# Fitting a helical minibinder to an aromatic patch and its polar rim

The site on this target, a transposase-associated domain-containing protein from Brassica, poses a problem of mixed chemistry. Tryptophan, tyrosine and leucine side chains offer nonpolar surface to bury, but beside them lie charged and amide groups that need new partners if a binder displaces their water.

Target sequence: MSSSNYYHSWIDRTHLDPNTRLLTEEYQRGITEFMGLVQRQPEAKTGMLRCTCSNCKNRKIIKEWDVWTHLYLNGFTRSYKIWYHHGETDY

Starting minibinder, 92 residues: NLKKKLKKLEKKEEKKVKILMTLFSLQKIYFSIKDALKKMKKKDKKGGPKVKKIIKSLDKMRIILEKPIISVIKEMVKIKKEIKKVEKKIAQ

Folding the sequences together gives this model.
Amino acid sequence: MSSSNYYHSWIDRTHLDPNTRLLTEEYQRGITEFMGLVQRQPEAKTGMLRCTCSNCKNRKIIKEWDVWTHLYLNGFTRSYKIWYHHGETDY
Amino acid sequence: NLKKKLKKLEKKEEKKVKILMTLFSLQKIYFSIKDALKKMKKKDKKGGPKVKKIIKSLDKMRIILEKPIISVIKEMVKIKKEIKKVEKKIAQ
Repeated sequence: MSSSNYYHSWIDRTHLDPNTRLLTEEYQRGITEFMGLVQRQPEAKTGMLRCTCSNCKNRKIIKEWDVWTHLYLNGFTRSYKIWYHHGETDY
Repeated sequence: NLKKKLKKLEKKEEKKVKILMTLFSLQKIYFSIKDALKKMKKKDKKGGPKVKKIIKSLDKMRIILEKPIISVIKEMVKIKKEIKKVEKKIAQ
């Protein structure tokens, strides 16, 4: 595994701004990066994706737009820094 | 009749999905524009203060986009709950 402790470091950052209760910009960019990676994978053809939100924890396969909503509402699973279930490799 | 209600709910969800995906596309465009402006600021020190003002205006646009994103997500959660209720009734 990589020695990079900052791989997808946005996952460890603030999900919601406590004043606005809206997503932080960094978190929005991170979700967009993740969804971009997933769209490039062969399994994206089905429209069903493994959900990485903090509630699903990679255990549910759901519709793409539901993954977006779950990530927005619940945030990302903090332990999932290398997206090996979604086509990412750590050389 | 229940099957008709389910079909109407699924169409309603589909409409909200289209709106949500459009909002995410606009958000991606916002990030692309902001990144381009930050590169311009680094290249042209004389224009930096004007570019900073534009970037601050773009930050306002992010918040304007975020509110409808949250609103559509809340509506989709509600529609999903209604679909689940109707599916349960059909299975009985």

All structures and effects described here come from computation, not from experiment.

At the start, helix 1 of the binder lays Val17, Met21 and Phe24 across the target's aromatic patch of Trp65, Trp68 and Tyr72, which helix 2 meets through Ile69, Ile70, Ile73 and Met76. Binder Phe31, Lys34, Asp35 and Arg62 face a polar rim formed by target Glu25, Gln28 and Arg29. Each step edits the baseline, meaning the best binder so far, and is compared with it.

## The polar rim and the neighboring helix contacts

Step 1. Lys34→Tyr with Arg62→Thr is expected to weaken the complex greatly. In the baseline, Lys34 forms a salt bridge with target Glu25, while Arg62 lies against that glutamate and hydrogen-bonds to the backbone of target Leu23. The variant cannot be placed reliably, but removing positive charges beside a carboxylate is a plausible cause.

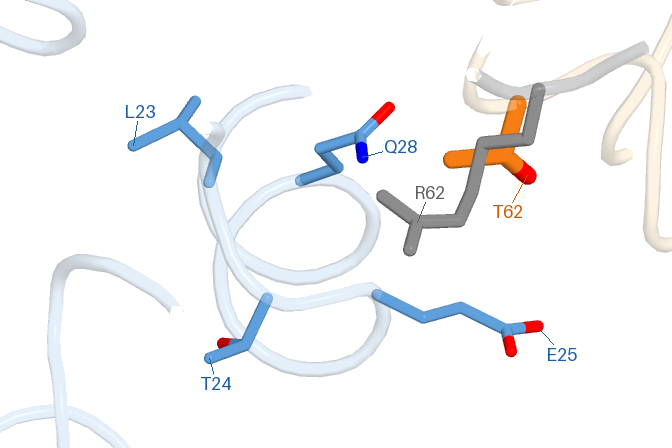
Arg62→Thr, with the old side chain in gray, the new one in orange, and target Leu23, Glu25 and Gln28 in blue. Throughout, dashed lines are the polar contacts of just the one model drawn; the text counts only contacts that most of the models share.

Step 2. Given Ile63→Leu and Ile73→Met, both on helix 2, the variant is expected to surpass the baseline in binding. Leu63 rests on target Leu22, which isoleucine only grazes. Met73 keeps the contacts with target Thr69, Tyr72 and Leu73 and adds Trp68, probably because an unbranched chain reaches farther. Either edit may be responsible, and both enter the baseline.

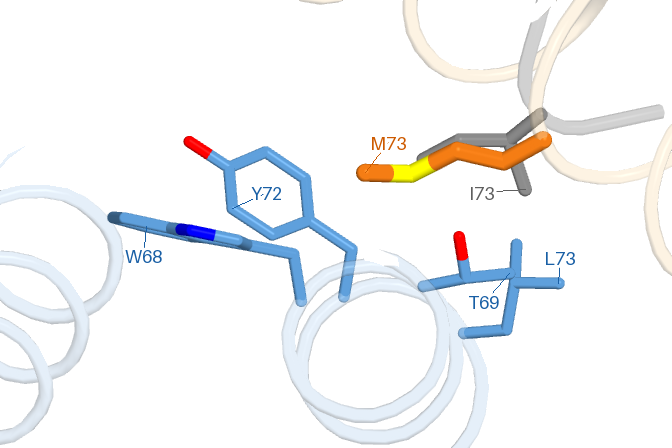
Ile73→Met among target Trp68, Thr69, Tyr72 and Leu73.

Step 3. Following Met21→Tyr, Gln27→Met and Lys34→Arg on helix 1, predicted binding is reduced. Tyr21 gains a hydrogen bond to target Glu64 and contact with Trp68, but Met27 gives up glutamine's hydrogen bond to target Tyr72. Arg34 still pairs with target Glu25, yet approaches the like charge of target Arg29. These costs may outweigh the gains, and the baseline stands.

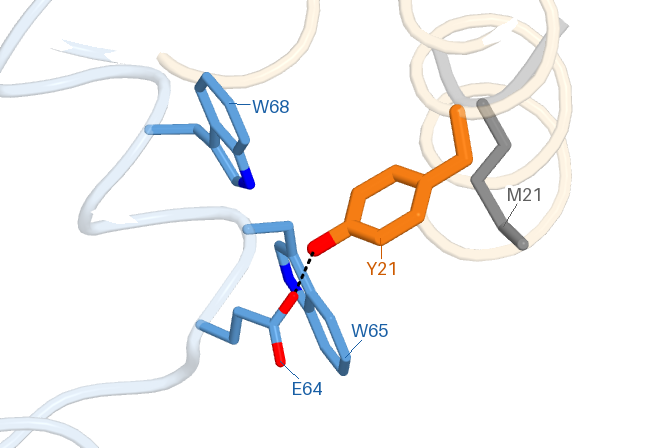
Met21→Tyr beside target Glu64, Trp65 and Trp68.

Step 4. Phe31→Arg, Asp35→Tyr and Arg62→Lys appear to impair modelled binding severely. No dependable structure results, so only the old contacts offer clues: Phe31 covers target Glu25, Gln28 and Arg29, and Asp35 pairs with that arginine. Adding a cation there while removing the counter-charge probably creates repulsion.

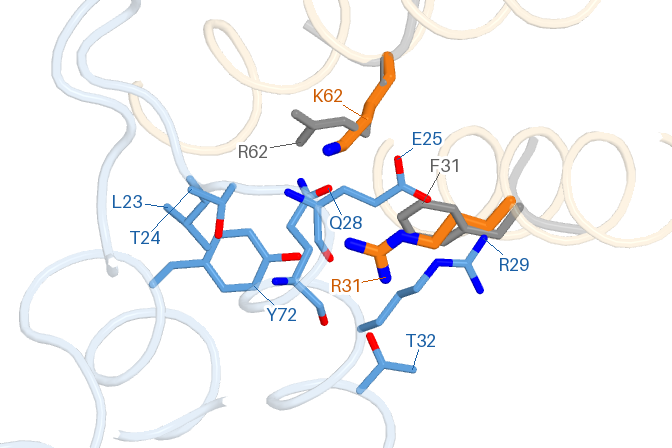
Phe31→Arg and Arg62→Lys, laid onto the earlier design's pose, near target Leu23, Glu25, Gln28 and Arg29.

Step 5. Note that Leu20→Met, Lys34→Arg and Val51→Ser are expected to weaken the complex greatly. Position 20 still touches target Trp65, and position 51 has no lasting target contact before or after. Arg34 again nears target Arg29, and helix 2 loses its hold on target Leu73. Serine might also destabilize that helix, though the contacts do not establish this.

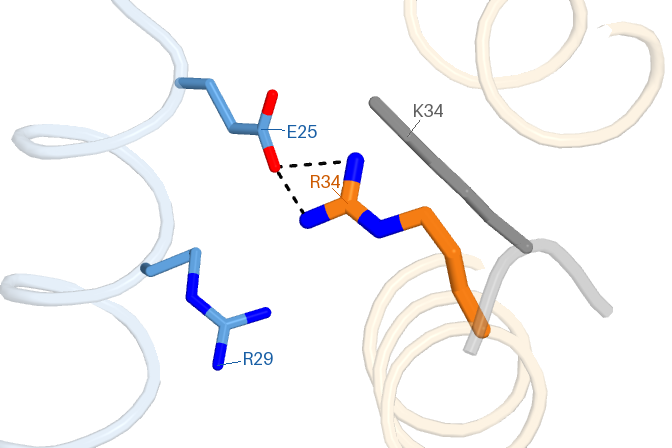
Lys34→Arg with target Glu25 and Arg29.

## The aromatic patch and the adjoining loop

Step 6. Given Leu20→Trp, Glu66→Trp and Lys80→Arg, binding is expected to fall far short of the baseline. Trp66 spreads over target Leu16, Leu22, Leu23 and Tyr72 but forfeits glutamate's hydrogen bond to the Leu23 backbone. Arg80 preserves the salt bridge to target Asp66. Position 20 shifts from target Trp65 to Trp68, and binder Met21 and Phe24 also leave Trp65, suggesting that the added bulk disturbs the fit.

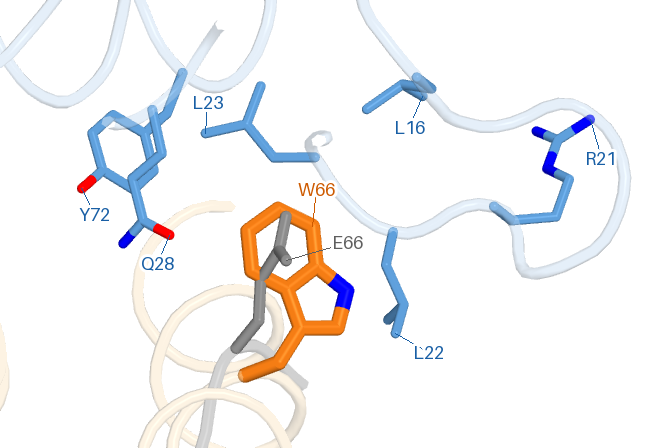
Glu66→Trp beside target Leu16, Leu22, Leu23 and Tyr72.

Step 7. Following Phe24→Pro, Met73→Phe and Val77→Ala, predicted binding is sharply reduced. Phe24 and Met73 both lie against target Trp68 and Tyr72 in the baseline, whereas Val77 is peripheral. The variant has no trustworthy placement. Proline is a natural suspect, since it removes a broad ring and interrupts the backbone hydrogen bonding of helix 1.

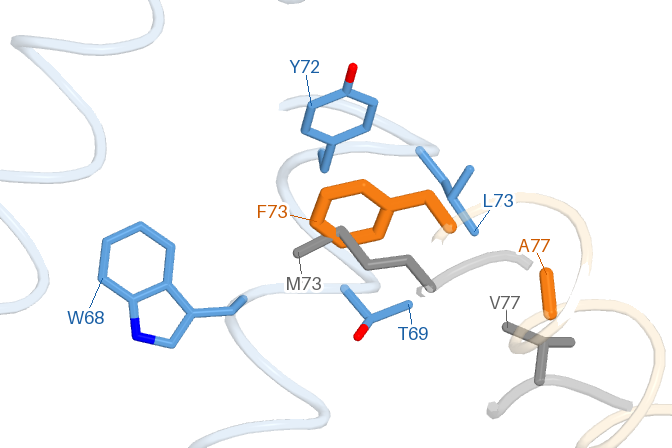
Met73→Phe and Val77→Ala with target Trp68, Thr69, Tyr72 and Leu73.

Step 8. Phe24→Tyr, Lys34→Arg and Glu66→Asp appear to impair computed binding severely. The edits add a hydroxyl to the ring facing the aromatic patch, enlarge the partner of target Glu25, and shorten a side chain that reaches the backbone of target Leu23. The new arrangement is too uncertain to show which matters most.

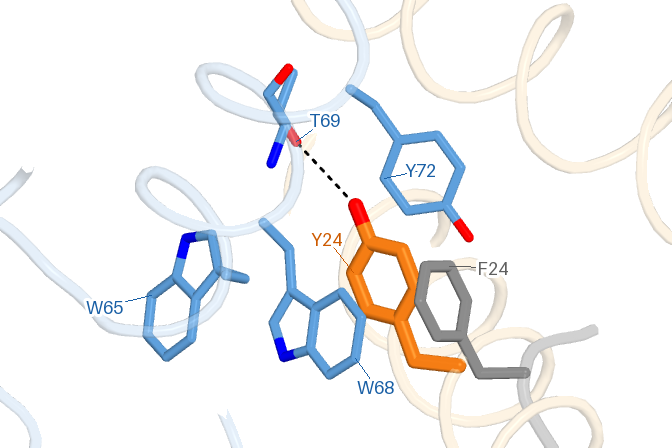
Phe24→Tyr with target Trp65, Trp68, Thr69 and Tyr72.

Step 9. Phe24→Arg, Arg62→Lys and Glu66→Asp are expected to weaken the complex. Arg24 finds a salt bridge with target Glu64 and touches Met35, but leaves target Tyr72. Lys62 and Asp66 both hydrogen-bond to target Gln28, and neither retains its predecessor's bond to the backbone of target Leu23. The shorter side chains seem to hold this loop less well.

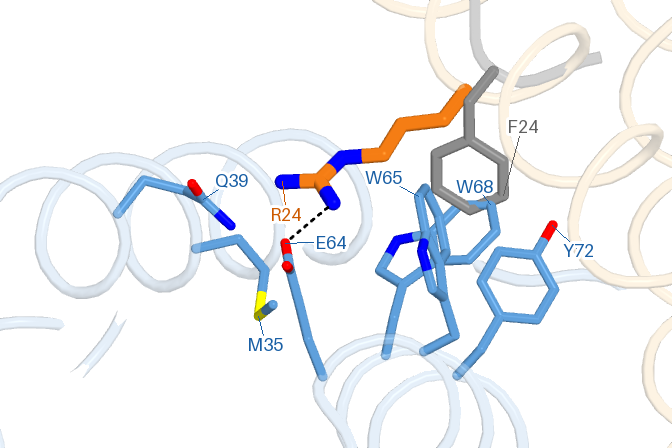
Phe24→Arg among target Met35, Glu64, Trp65, Trp68 and Tyr72.

Step 10. Given Phe24→Tyr and Arg62→Lys, the variant is expected to bind far less well than the baseline. Tyr24 keeps target Trp68 and Tyr72 but loses Trp65. Lys62 here retains the backbone bond to target Leu23 and drops the bond to Gln28. Arginine's broad guanidinium group may bridge these partners more readily than lysine's amine, and tyrosine's hydroxyl may be costly to bury.

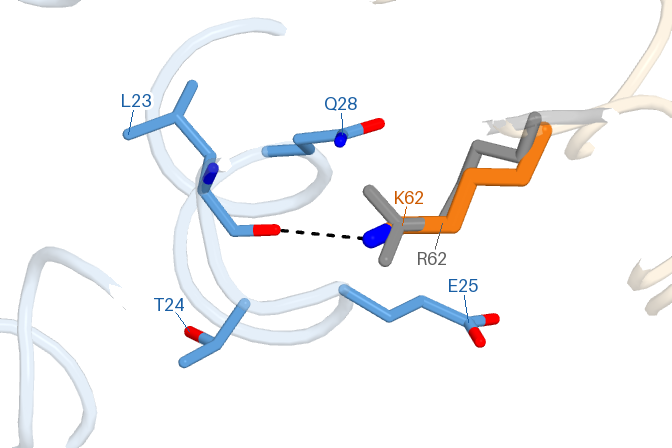
Arg62→Lys near target Leu23, Thr24, Glu25 and Gln28.

Step 11. Following Val17→Ile, Ile70→Val and Met73→Leu, predicted binding is reduced. Position 17 stays on target Trp65. The smaller Val70 exchanges target Tyr72 and Leu73 for Leu22, and Leu73 of the binder no longer reaches target Trp68. Since all these side chains remain nonpolar, length and shape are the likely explanation.

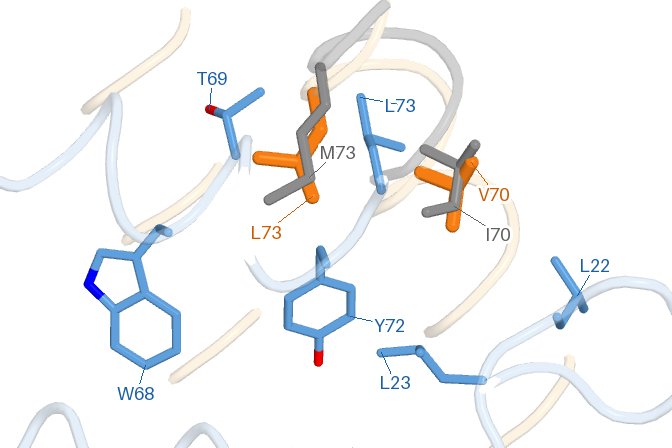
Met73→Leu and Ile70→Val with target Leu22, Trp68, Tyr72 and Leu73.

## Around target Glu25 and Gln28

Step 12. Lys34→Tyr, Asp59→Asn and Arg62→Lys appear to impair modelled binding severely. Neutralizing Asp59 should relieve its repulsion with target Glu25, but tyrosine cannot replace the Lys34 salt bridge to that residue, and the arginine linking target Leu23 and Gln28 is gone. Without a reliable structure for the variant, this reading is tentative.

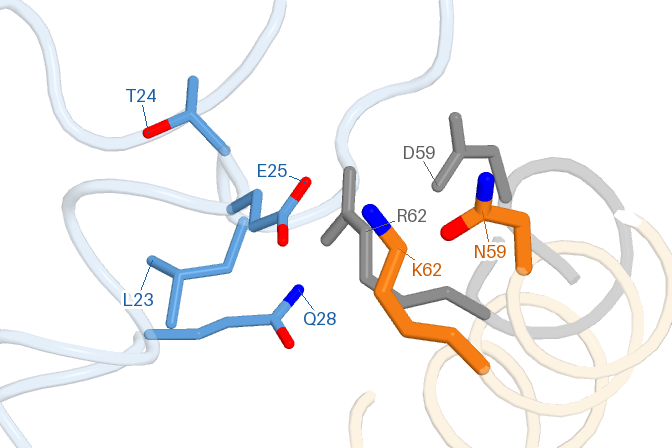
Arg62→Lys and Asp59→Asn near target Leu23, Glu25 and Gln28.

Step 13. Phe24→Met, Gln27→Ile and Glu66→Asn are expected to strengthen the complex. Met24 keeps target Trp68 and Tyr72 while releasing Trp65. Ile27 still leans on target Gln28, without the hydrogen bond to Tyr72, and Asn66 trades the backbone bond to target Leu23 for one to Gln28. Nearby, binder Met21 and Lys28 settle onto target Trp68, and Lys28 hydrogen-bonds to target Gln39. The benefit may come from this wider repacking, and all three edits join the baseline.

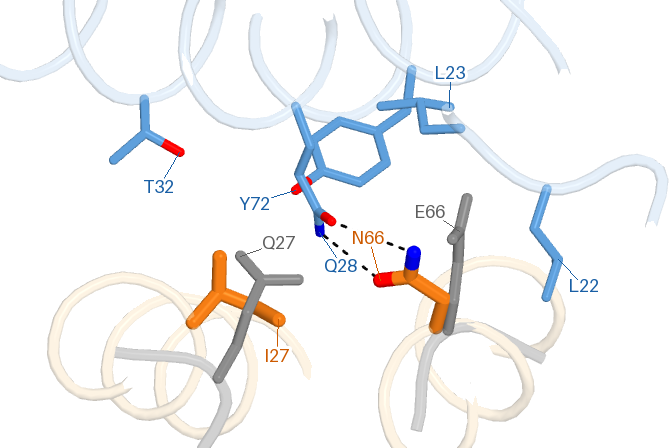
Glu66→Asn and Gln27→Ile among target Leu22, Leu23, Gln28 and Tyr72.

Step 14. Given Val17→Ile and Phe31→Trp, the variant is expected roughly to equal the baseline in binding. Ile17 remains on target Trp65. Trp31 covers target Gln28, Arg29 and Thr32 as phenylalanine does, and hydrogen-bonds to Glu25, but binder Lys28 loses target Gln39 and Trp68. Gains and losses apparently cancel, and neither edit is kept.

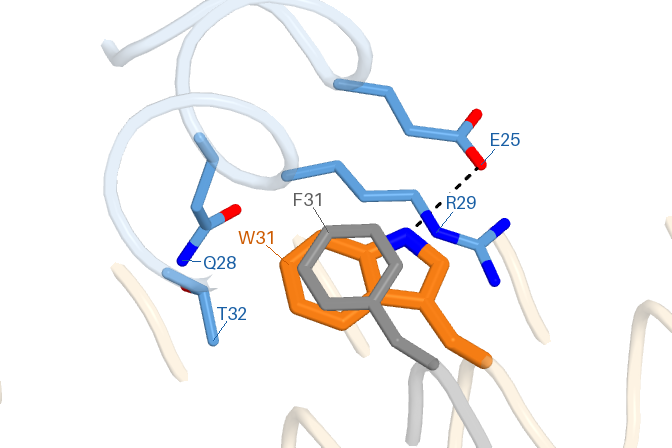
Phe31→Trp beside target Glu25, Gln28, Arg29 and Thr32.

Step 15. Following Arg62→Lys, Lys67→Ala and Ile69→Val, predicted binding is reduced. Position 67 still only skims target Leu22, and position 69 still meets target Tyr72. The clearest change is at Lys62, which loses arginine's hydrogen bonds to target Leu23 and Gln28 and scarcely reaches the rim, making it the likeliest cause.

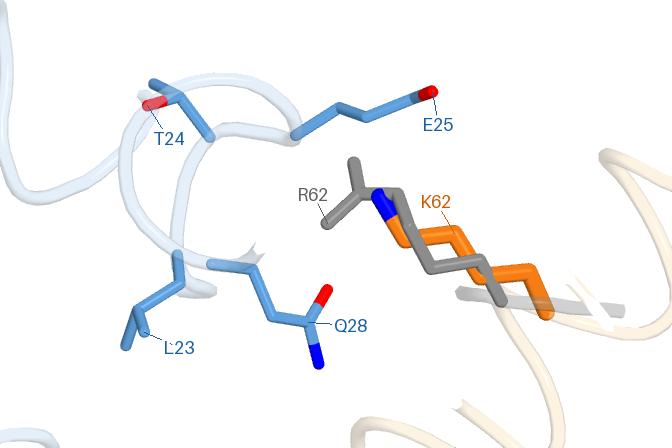
Arg62→Lys with target Leu23, Thr24, Glu25 and Gln28.

## The charged edges and the surroundings of target Trp68

Step 16. Leu20→Val, Lys34→Ser and Lys80→Arg appear to impair computed binding. Position 20 is marginal before and after, and Arg80 maintains the salt bridge to target Asp66. The short, neutral Ser34 loses the bridge to target Glu25. Binder Lys38 takes up that pairing, but seemingly does not compensate in full.

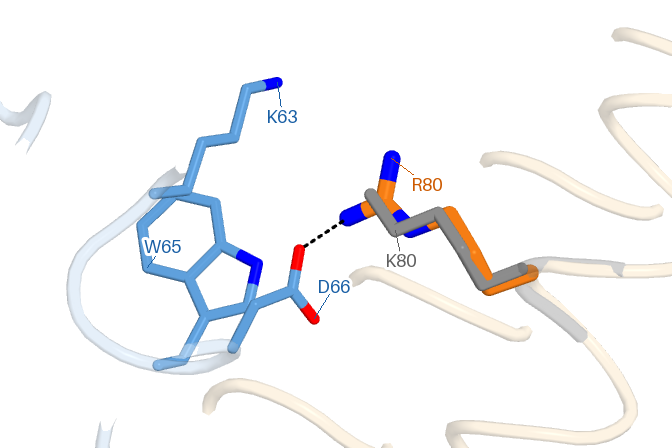
Lys80→Arg near target Lys63, Trp65 and Asp66.

Step 17. Note that Lys34→Asp, Arg62→Asn and Lys67→Leu are expected to weaken the complex. Asp34 pairs with target Arg29 but puts negative charge beside target Glu25, lysine's former partner. Asn62 keeps a hydrogen bond to target Gln28 and misses the Leu23 backbone. Closer contact between Leu67 and target Leu22 apparently cannot repay these losses.

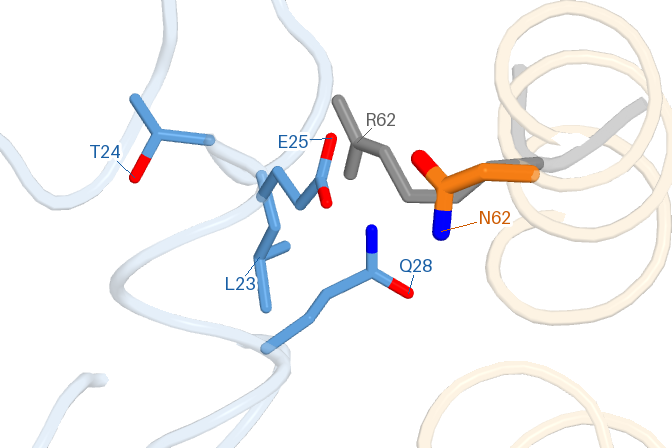
Arg62→Asn beside target Leu23, Glu25 and Gln28.

Step 18. Given Leu20→Phe, Lys38→Leu and Val77→Ala, binding is expected to fall short of the baseline. Phe20 turns a glancing contact into packing against target Trp65, Trp68 and Thr69, Leu38 removes a like charge near target Arg29, and Ala77 withdraws from the surface. These local changes explain the result poorly. The cost may lie elsewhere, as binder Met73 loses target Trp68 and binder Lys28 loses target Gln39.

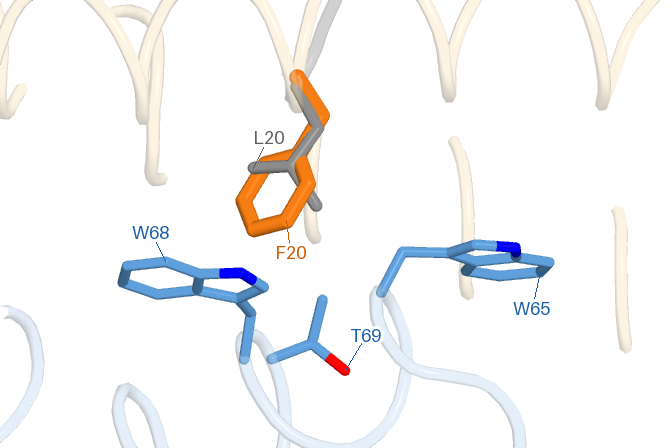
Leu20→Phe with target Trp65, Trp68 and Thr69.

Step 19. Following Lys28→Arg and Met73→Gln, predicted binding is essentially unaltered. Arg28 keeps the hydrogen bond to target Gln39 but lifts off Trp68. Gln73 stays against target Thr69 and Tyr72 and replaces methionine's packing on target Trp68 with a hydrogen bond to its backbone. A polar chain of similar reach thus seems tolerable, although the edits are not carried forward.

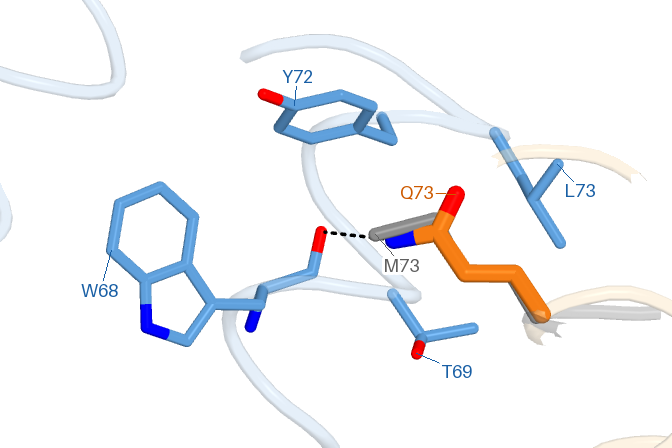
Met73→Gln among target Trp68, Thr69, Tyr72 and Leu73.

## The whole interface

The best design is the baseline set in step 13, carrying Phe24→Met, Gln27→Ile, Ile63→Leu, Glu66→Asn and Ile73→Met. It is predicted to bind far better than the starting design, and its interface is modelled with confidence.

Final sequence: NLKKKLKKLEKKEEKKVKILMTLMSLIKIYFSIKDALKKMKKKDKKGGPKVKKIIKSLDKMRLILNKPIISVMKEMVKIKKEIKKVEKKIAQ

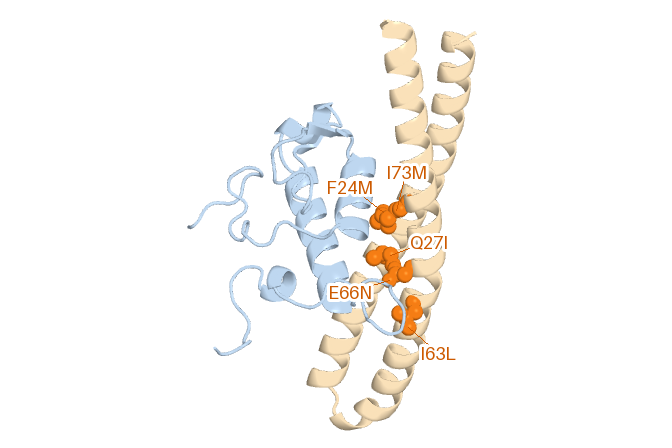
The whole final complex, with the target in pale blue, the binder in pale orange, and side chains that differ from the start as orange spheres.

Over the target's aromatic patch, the predictions favor flexible, unbranched side chains. Binder Met21, Met24 and Met73 gather around target Trp68, with glutamine apparently acceptable at 73. Binder Val17 and Met76 cover target Trp65, and binder Ile69 meets target Tyr72.

At the rim, they favor Lys34 as the partner of target Glu25 and Arg62 as the link between target Gln28 and the Leu23 backbone. Every variant altering either position fares worse, although always in company with other edits. Support comes from an aromatic ring at binder position 31, Ile27 and Asn66 against target Gln28, a long hydrogen-bond donor at 28 for target Gln39, and salt bridges from Asp35 to target Arg29 and from Lys80 to target Asp66.

With the same caution about combined edits, the predictions argue against proline, tyrosine or arginine at 24, large rings at 20 or 66, and extra positive charge near target Arg29. They favor a new contact when it improves the fit of the surrounding side chains as well.